Design review of a nanobody against a cupin domain-containing protein

An arginine in a loop of the target, a cupin domain-containing protein, is the landmark of this site: in the starting complex, it forms salt bridges with glutamates from both CDR1 and CDR3 of the binder, a 120-residue nanobody.

Target sequence: MKATGFWRYLATPLVFAGMLGISSAAELNPAAVAYKLPDQIPWSPVDARGGQNAVVVGDPSKPGFYMVYTKWTKGNHFSRPHFHPNDRYIVVLQGTWWVGTGPKFDPANTTPMPAGSFVTHFGKQVHWDGAKDEDAVLLIMGEGPATSTAAEEK

Starting binder: EVQVVESGGGLVQPGGSLRLSCAASGFTSSDAVEYIGWYRQAPGNQHERVAIISDEGSTYYPDSVKGRFTISRDNAKNTGYLQMNSLKSEDTAVYYCAAEGRYTRFYFYWGQGTQVTVSS

Predicted complex (target, then binder):
Amino acid sequence: MKATGFWRYLATPLVFAGMLGISSAAELNPAAVAYKLPDQIPWSPVDARGGQNAVVVGDPSKPGFYMVYTKWTKGNHFSRPHFHPNDRYIVVLQGTWWVGTGPKFDPANTTPMPAGSFVTHFGKQVHWDGAKDEDAVLLIMGEGPATSTAAEEK
Amino acid sequence: EVQVVESGGGLVQPGGSLRLSCAASGFTSSDAVEYIGWYRQAPGNQHERVAIISDEGSTYYPDSVKGRFTISRDNAKNTGYLQMNSLKSEDTAVYYCAAEGRYTRFYFYWGQGTQVTVSS
């Protein structure tokens, strides 16, 4: 008999497995603690350059403090020389992030920032950055607006 | 401030056509829009890139839409368009436009989306 199980799809859907619940840690007071677990980080779709972002505090387009997760996908994806109005503070969370300075774009002339690195991009100073052979994940924070100004030499 | 607004969604029968529009505003001349992209998300699915166009006219389409969808743009207006022909039921989704500046790589600007429904 070769009738497949398709007509027997009355098996309990996996939806009810969610009602049994994955036991969470101890209940936290939401007035005291807010959090996002790694799988709850609200990553954007992959952009045209292979990157992703997740705003977790504030709004980087507006005045005020912000914090943004940023993912650079491997494959020699780099920003071009630019600067921001205010200081930005960066922690490398995963992989190796490559940084260059000055208006002449050259990915070979970059410094590796492995996971655990803390980096300051000073306001109004020209830099570029990206990922080479591995993805790089960053936490970026500062005072908005985090507008960019092009500074690449022609 | 940067804003992206999608329009042109609707209900259409299989085999029909729709044209989506994407208006990006708030970019400066020094941070002009380099890429305009269209993405879609059906309920329960992740976002799928369906069309990308650069400011130089280079395009990308995945196989699922290649030959049926055409992206275009008006650089003077920072406006993108997605012509969708030969629509199928699997094209039913919320369609999002995204705009990316040449030097604003950390900012992926997209709107609230426009619903496209393909059903008989």

The structures and binding outcomes described here are all computed predictions, not measurements. Numbering is sequential along each chain and follows no antibody scheme, and every mutation is in the binder.

The landmark is target Arg49, and its partners are binder Glu34 and Glu100. Beside it, target Ala48 lies against binder Tyr35, Ile52 and Glu100, while target Pro45 is surrounded by binder Tyr39, His47, Phe108 and Trp110. CDR3 also reaches beyond this loop, toward target Pro60, Trp72, Arg80 and Ser148. Each variant is compared with the parent sequence, meaning the best design up to that point.

1. Here is the takeaway for Tyr35 to Trp, Arg105 to Asn and Phe106 to Trp: predicted binding deteriorates. In the parent, CDR1 Tyr35 rests on target Ala48 and Arg49, while CDR3 Arg105 and Phe106 meet target Trp72 and Arg88, respectively. The variant has no reliable placement on the target. The larger rings may be hard to accommodate, but no single mutation can be blamed.

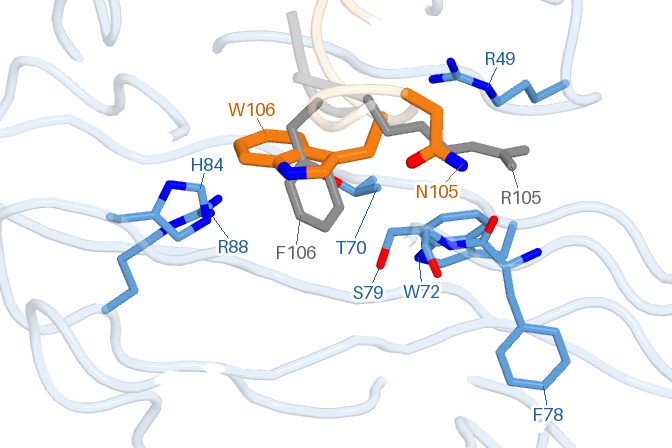
Phe106 to Trp and Arg105 to Asn near target Arg49, Trp72 and Arg88, with old side chains gray, new ones orange and target residues blue. In every panel, a dashed line is a polar contact in that particular model; the text follows the consensus of the predictions, so the two can differ.

2. The next variant combines Gly101 to Tyr, Tyr107 to Leu and Phe108 to Tyr; modelled target binding is diminished. In the parent's CDR3, the Gly101 backbone hydrogen-bonds to target Arg49, Tyr107 covers target Pro60, and Phe108 lies on target Pro45 and Asp47. Replacing glycine with a bulky residue could distort the loop, though the new complex is too uncertain to show this.

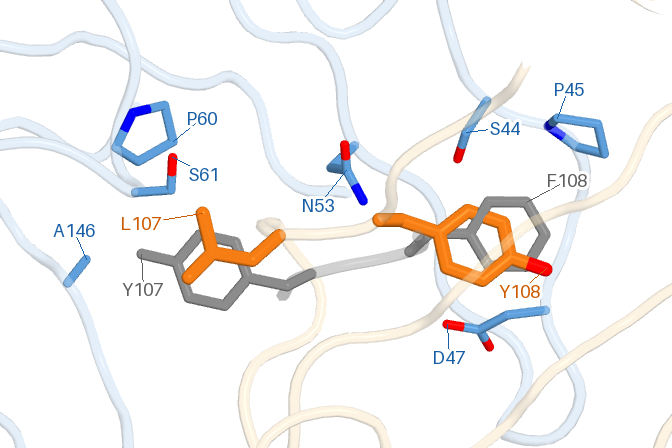
Tyr107 to Leu and Phe108 to Tyr, with target Pro45, Asp47 and Pro60.

3. With Arg105 to Thr and Tyr107 to Lys in place, predicted binding falls. The mutations remove a positive charge near target Arg49, but also the side chains that meet target Trp72 and Pro60. No dependable pose emerges, so relieving that repulsion appears insufficient in this combination.

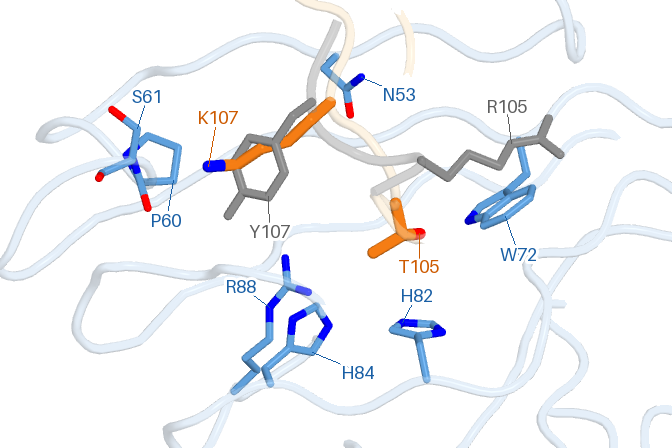
Arg105 to Thr and Tyr107 to Lys, laid onto the earlier pose beside target Pro60 and Trp72.

4. The binder with Arg105 to Gln, Phe106 to Ser and Phe108 to Lys is predicted to underperform the parent sequence. Polar side chains replace the rings lying against target Arg88, Pro45 and Asp47. Lost hydrophobic packing is a plausible cost, but the variant cannot be positioned with confidence. The starting design remains the parent.

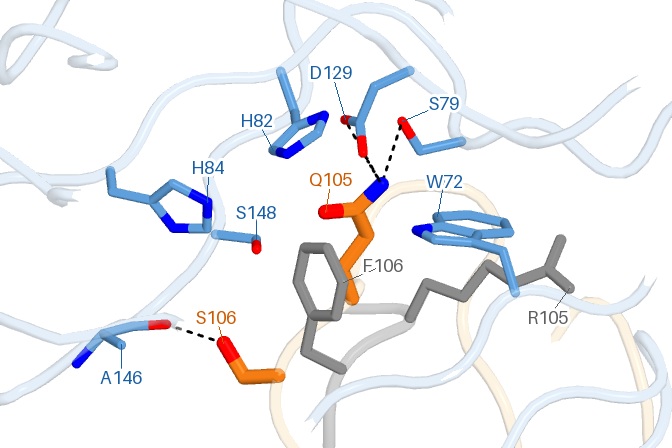
Arg105 to Gln and Phe106 to Ser, with target Trp72, Ser79 and His82.

5. The sequence containing Phe108 to Leu is predicted to bind the target more tightly. Leucine keeps the contact with target Asp47 and gives up target Pro45. Elsewhere, binder Phe106 gains target Gly51, and binder Glu100 stops packing against target Ala48. A smaller hydrophobic side chain may let CDR3 settle more comfortably. This variant becomes the parent.

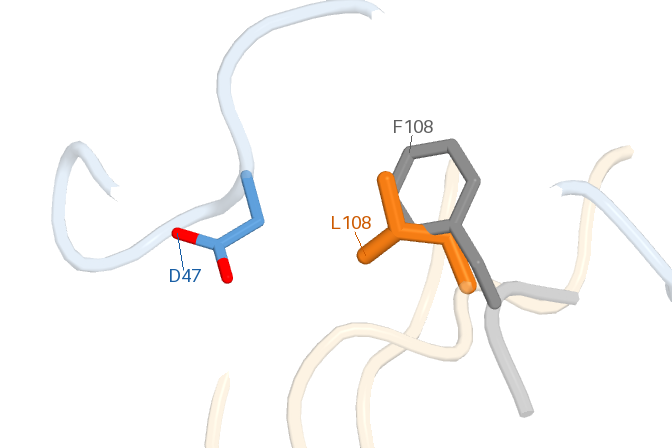
Phe108 to Leu beside target Asp47, with the old binder laid onto the new pose.

6. Carrying Tyr107 to Lys, the binder forms a modelled interaction that is weaker than that of the parent sequence. Neither side chain holds a steady target contact in this background. The pose nevertheless shifts, separating binder His47 from target Pro45 and binder Phe106 from target Trp72. The cost therefore seems indirect, perhaps arising through the shape of CDR3.

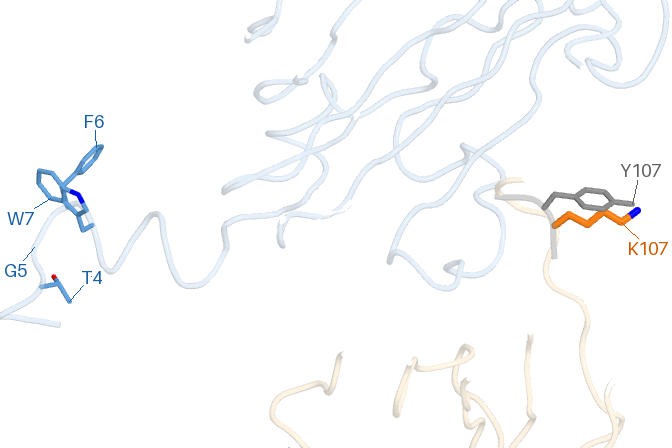
Tyr107 to Lys, with target Thr4, Gly5, Phe6 and Trp7.

7. The takeaway for Tyr103 to Lys and Tyr107 to Val is that predicted binding deteriorates sharply. Binder Tyr103 lies against target Arg80, Ala150 and Glu152, hydrogen-bonding to that glutamate and, through backbone, to target Ser148. Binder Tyr107 has no stable partner. The variant yields no trustworthy pose, and since position 107 can matter without touching the target, either mutation could be responsible.

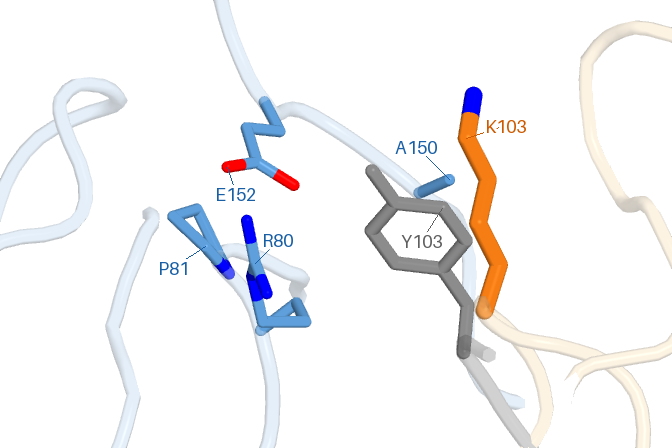
Tyr103 to Lys, laid onto the earlier pose beside target Arg80, Ala150 and Glu152.

8. This variant changes Ile52 to Met; computed target binding is greatly diminished. In CDR2, Ile52 sits against the small methyl side chain of target Ala48. Methionine is also hydrophobic, but it is longer, unbranched and more flexible, and the binder no longer docks convincingly. Shape probably matters here as well as hydrophobicity.

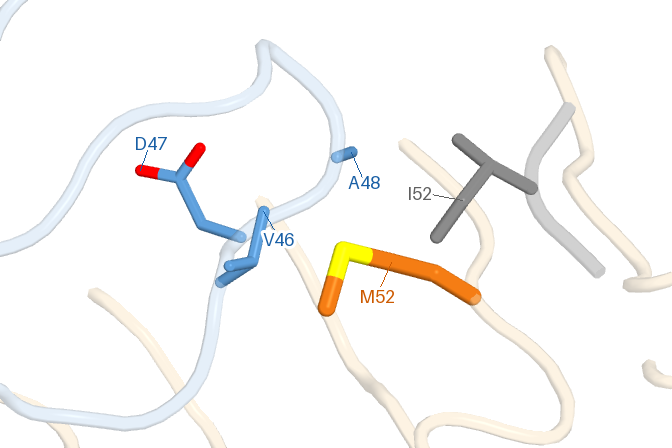
Ile52 to Met, with target Val46, Asp47 and Ala48.

9. With Ile52 to Lys in place, predicted binding falls steeply. Again there is no reliable pose from which to read new contacts. Lysine brings a charge that the side chain of target Ala48 cannot complement, and it shares methionine's length and flexibility. Both results suggest a need for the compact, branched isoleucine, which stays.

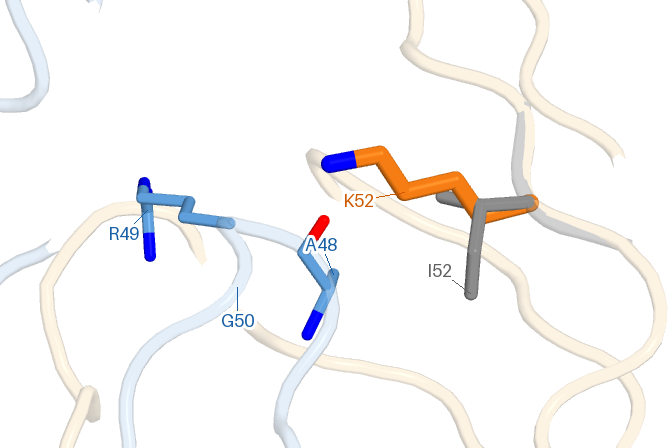
Ile52 to Lys, laid onto the earlier pose beside target Ala48, Arg49 and Gly50.

10. The binder with Tyr60 to Trp, Gly101 to Pro and Leu108 to Met is predicted to outbind the parent sequence. CDR2 position 60 has no lasting target contact before or after. Binder Pro101 makes a backbone hydrogen bond with target Arg49, which the parent's glycine only grazes, and Met108 keeps leucine's contact with target Asp47. As the pose shifts, binder Glu100 regains its packing against target Ala48, and binder Tyr103 trades packing against target Arg80 for target Ser148. Proline may stiffen the loop usefully, but its contribution is not isolated. All three mutations carry forward.

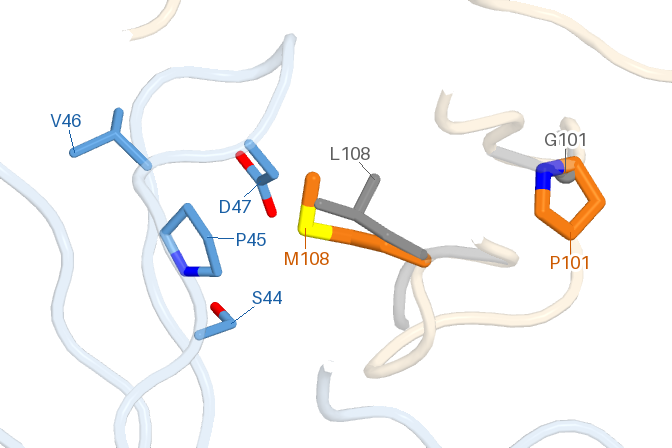
Leu108 to Met and Gly101 to Pro near target Pro45, Val46 and Asp47, with the old binder laid onto the new pose.

11. The sequence containing Arg105 to Gln and Tyr107 to Lys is expected to bind the target far more tightly. Binder Arg105 lies against target Ser148 and the like-charged target Arg49, whereas neutral Gln105 settles on target Trp72 and Ser79. In this parent, Tyr107 touches target Val55, Pro60 and Ser61 and hydrogen-bonds to target Asp59; lysine keeps none of these contacts. The pose moves, and the binder's own framework Arg49 gains a hydrogen bond to the backbone of target Ala48, while binder Glu100 and Pro101 lose their salt bridge and hydrogen bond to target Arg49. Relief of repulsion may contribute, but each mutation also appears in earlier, weaker variants, so the benefit seems to depend on their pairing or on the background. Both are kept.

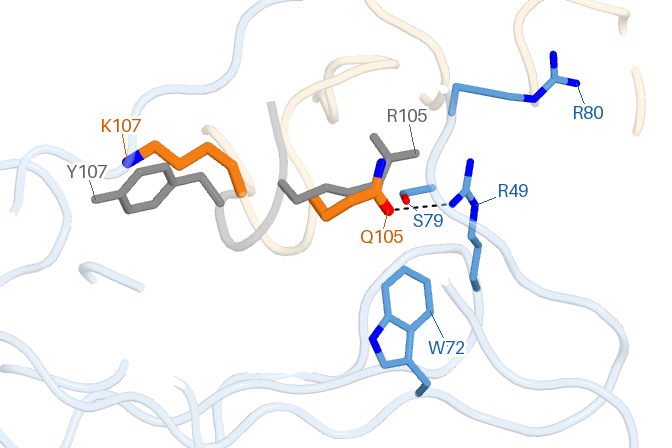
Arg105 to Gln and Tyr107 to Lys near target Arg49, Trp72 and Ser79, with the old binder laid onto the new pose.

12. Carrying Ser30 to Val and Met108 to Leu, the binder forms a weaker predicted interaction than the parent sequence does. CDR1 Ser30 just brushes target Ala150, and valine finds no steady partner. Leucine, like methionine, meets target Asp47. In the shifted pose, binder Glu100 recovers its salt bridge but leaves target Asp47, and binder Arg49 loses its bond to target Ala48. The effects of the two mutations cannot be separated, and neither is kept.

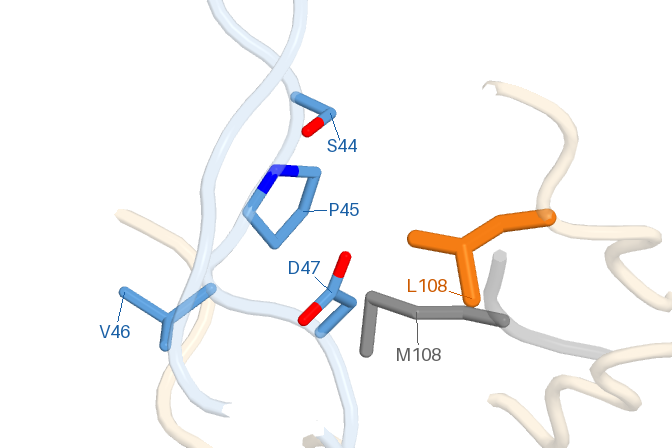
Met108 to Leu, with target Ser44, Pro45, Val46 and Asp47.

13. Here is the takeaway for Phe106 to Asp: modelled binding deteriorates severely. The parent's ring nestles among target Gly51, Gln52, Asn53, Thr70, Lys71 and Trp72, mostly strand residues. Aspartate only skims target Asn53, and neighbouring binder Thr104 and Gln105 lose target Ser148 and Trp72, respectively. A short, charged side chain apparently cannot replace the broad ring that supports this stretch of CDR3.

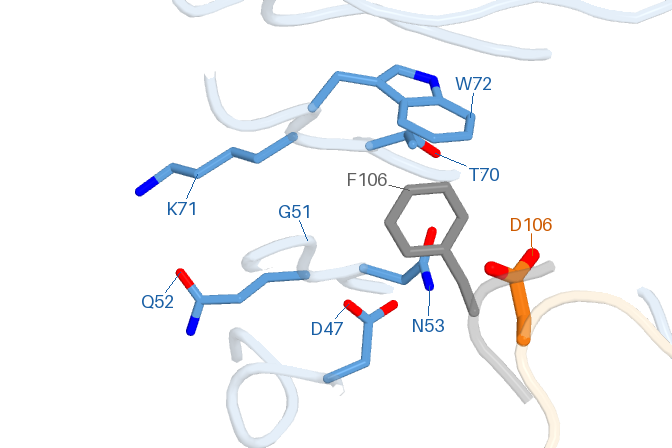
Phe106 to Asp, with target Gly51, Gln52, Asn53, Thr70, Lys71 and Trp72.

14. This variant pairs Tyr35 to Asn with Tyr103 to Lys; predicted target binding is roughly preserved. Binder Asn35 retains target Ala48 but not target Arg49. Lys103 gives up the ring's contacts, leaving a backbone-to-backbone hydrogen bond with target Ser148. The pose adjusts, and new contacts may compensate, including a hydrogen bond from binder Gln105 to target His84. The parent is unchanged.

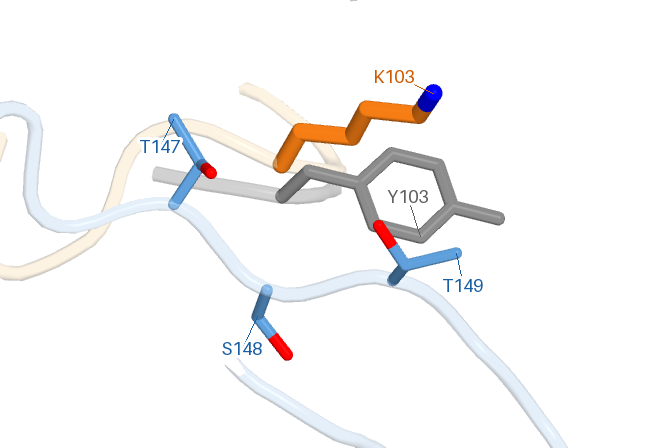
Tyr103 to Lys near target Thr147, Ser148 and Thr149, with the old binder laid onto the new pose.

15. With Gln105 to Leu in place, computed binding falls. Leucine still touches target Trp72 and Ser79 and adds target Arg49, while binder Phe106 loses target Lys71. These contacts do not clearly explain the decline, although a neutral amide may suit the partly polar surroundings better than a hydrocarbon. Glutamine stays.

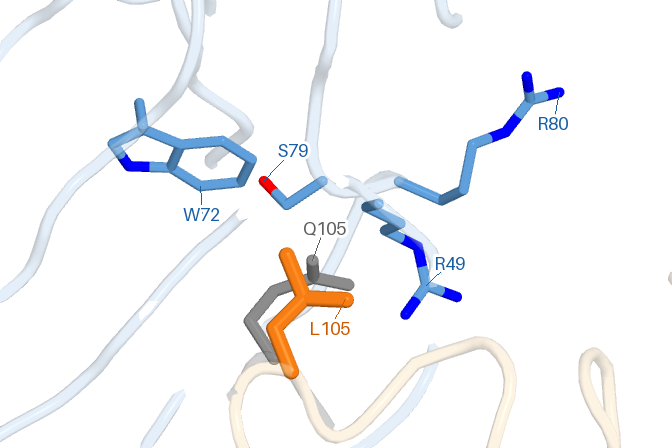
Gln105 to Leu, with target Arg49, Trp72, Ser79 and Arg80.

16. The binder with Tyr103 to Phe about matches the parent sequence in predicted binding. Without the hydroxyl, the hydrogen bond to target Glu152 disappears. The pose shifts and the ring moves onto target Thr147 and Thr149, while its backbone bonds to that of target Ser148. As in variant 14, the main-chain link may make the side chain replaceable in this background. The parent retains tyrosine.

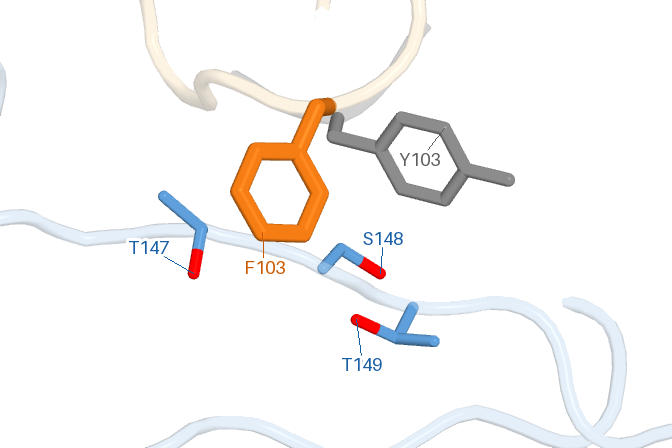
Tyr103 to Phe near target Thr147, Ser148 and Thr149, with the old binder laid onto the new pose.

17. The sequence containing Met108 to Arg is predicted to bind the target more loosely. Arginine stays against target Asp47 and adds hydrogen bonds to the backbone of target Pro45 and Val46, yet forms no salt bridge. Meanwhile, binder Glu100, Gln105 and Phe106 lose their packing against target Asp47, Trp72 and Gly51, respectively. The local gains seem to come at the expense of the rest of CDR3, and methionine stays.

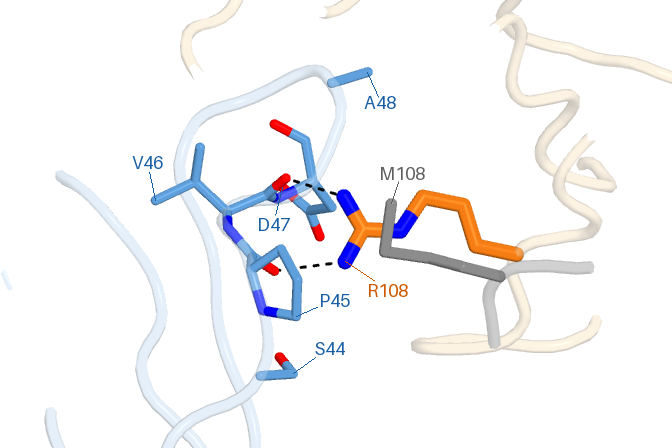
Met108 to Arg, with target Pro45, Val46, Asp47 and Ala48.

The best design overall is variant 11, which differs from the start by Tyr60 to Trp, Gly101 to Pro, Arg105 to Gln, Tyr107 to Lys and Phe108 to Met. Its predicted binding is far better than that of the starting binder, and its interface is modelled with confidence.

Final binder: EVQVVESGGGLVQPGGSLRLSCAASGFTSSDAVEYIGWYRQAPGNQHERVAIISDEGSTWYPDSVKGRFTISRDNAKNTGYLQMNSLKSEDTAVYYCAAEPRYTQFKMYWGQGTQVTVSS

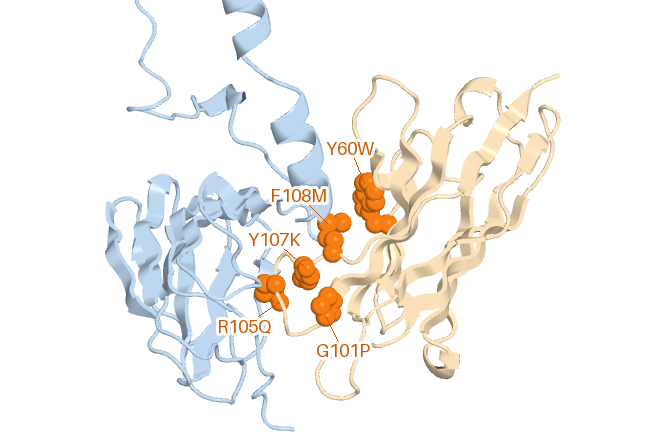
The whole final complex, with the target pale blue, the binder pale orange and the side chains that differ from the start as orange spheres.

The predictions favor a binder that grips the target loop from Pro45 to Arg49. Binder His47 and Trp110 supply rings for the proline, binder Tyr39, Arg49 and Glu100 hydrogen-bond to the loop's backbone, and binder Glu34 pairs with the target arginine, although none of these positions is varied. Against target Ala48, they favor the branched Ile52 and strongly disfavor methionine or lysine.

In CDR3, they favor a broad hydrophobic ring at 106 for the patch around target Asn53 and Trp72, neutral, polar glutamine at 105, and an aliphatic side chain at 108, with methionine in the best design. Binder position 103 tolerates change in the variants that keep a backbone bond to target Ser148. Binder Trp60, Pro101 and Lys107 are supported only in combinations, and Lys107 alone is unfavorable in an earlier parent. The substitutions to avoid in this loop are aspartate at 106, leucine at 105 and arginine at 108, the last two of which add local contacts while loosening the modelled packing elsewhere.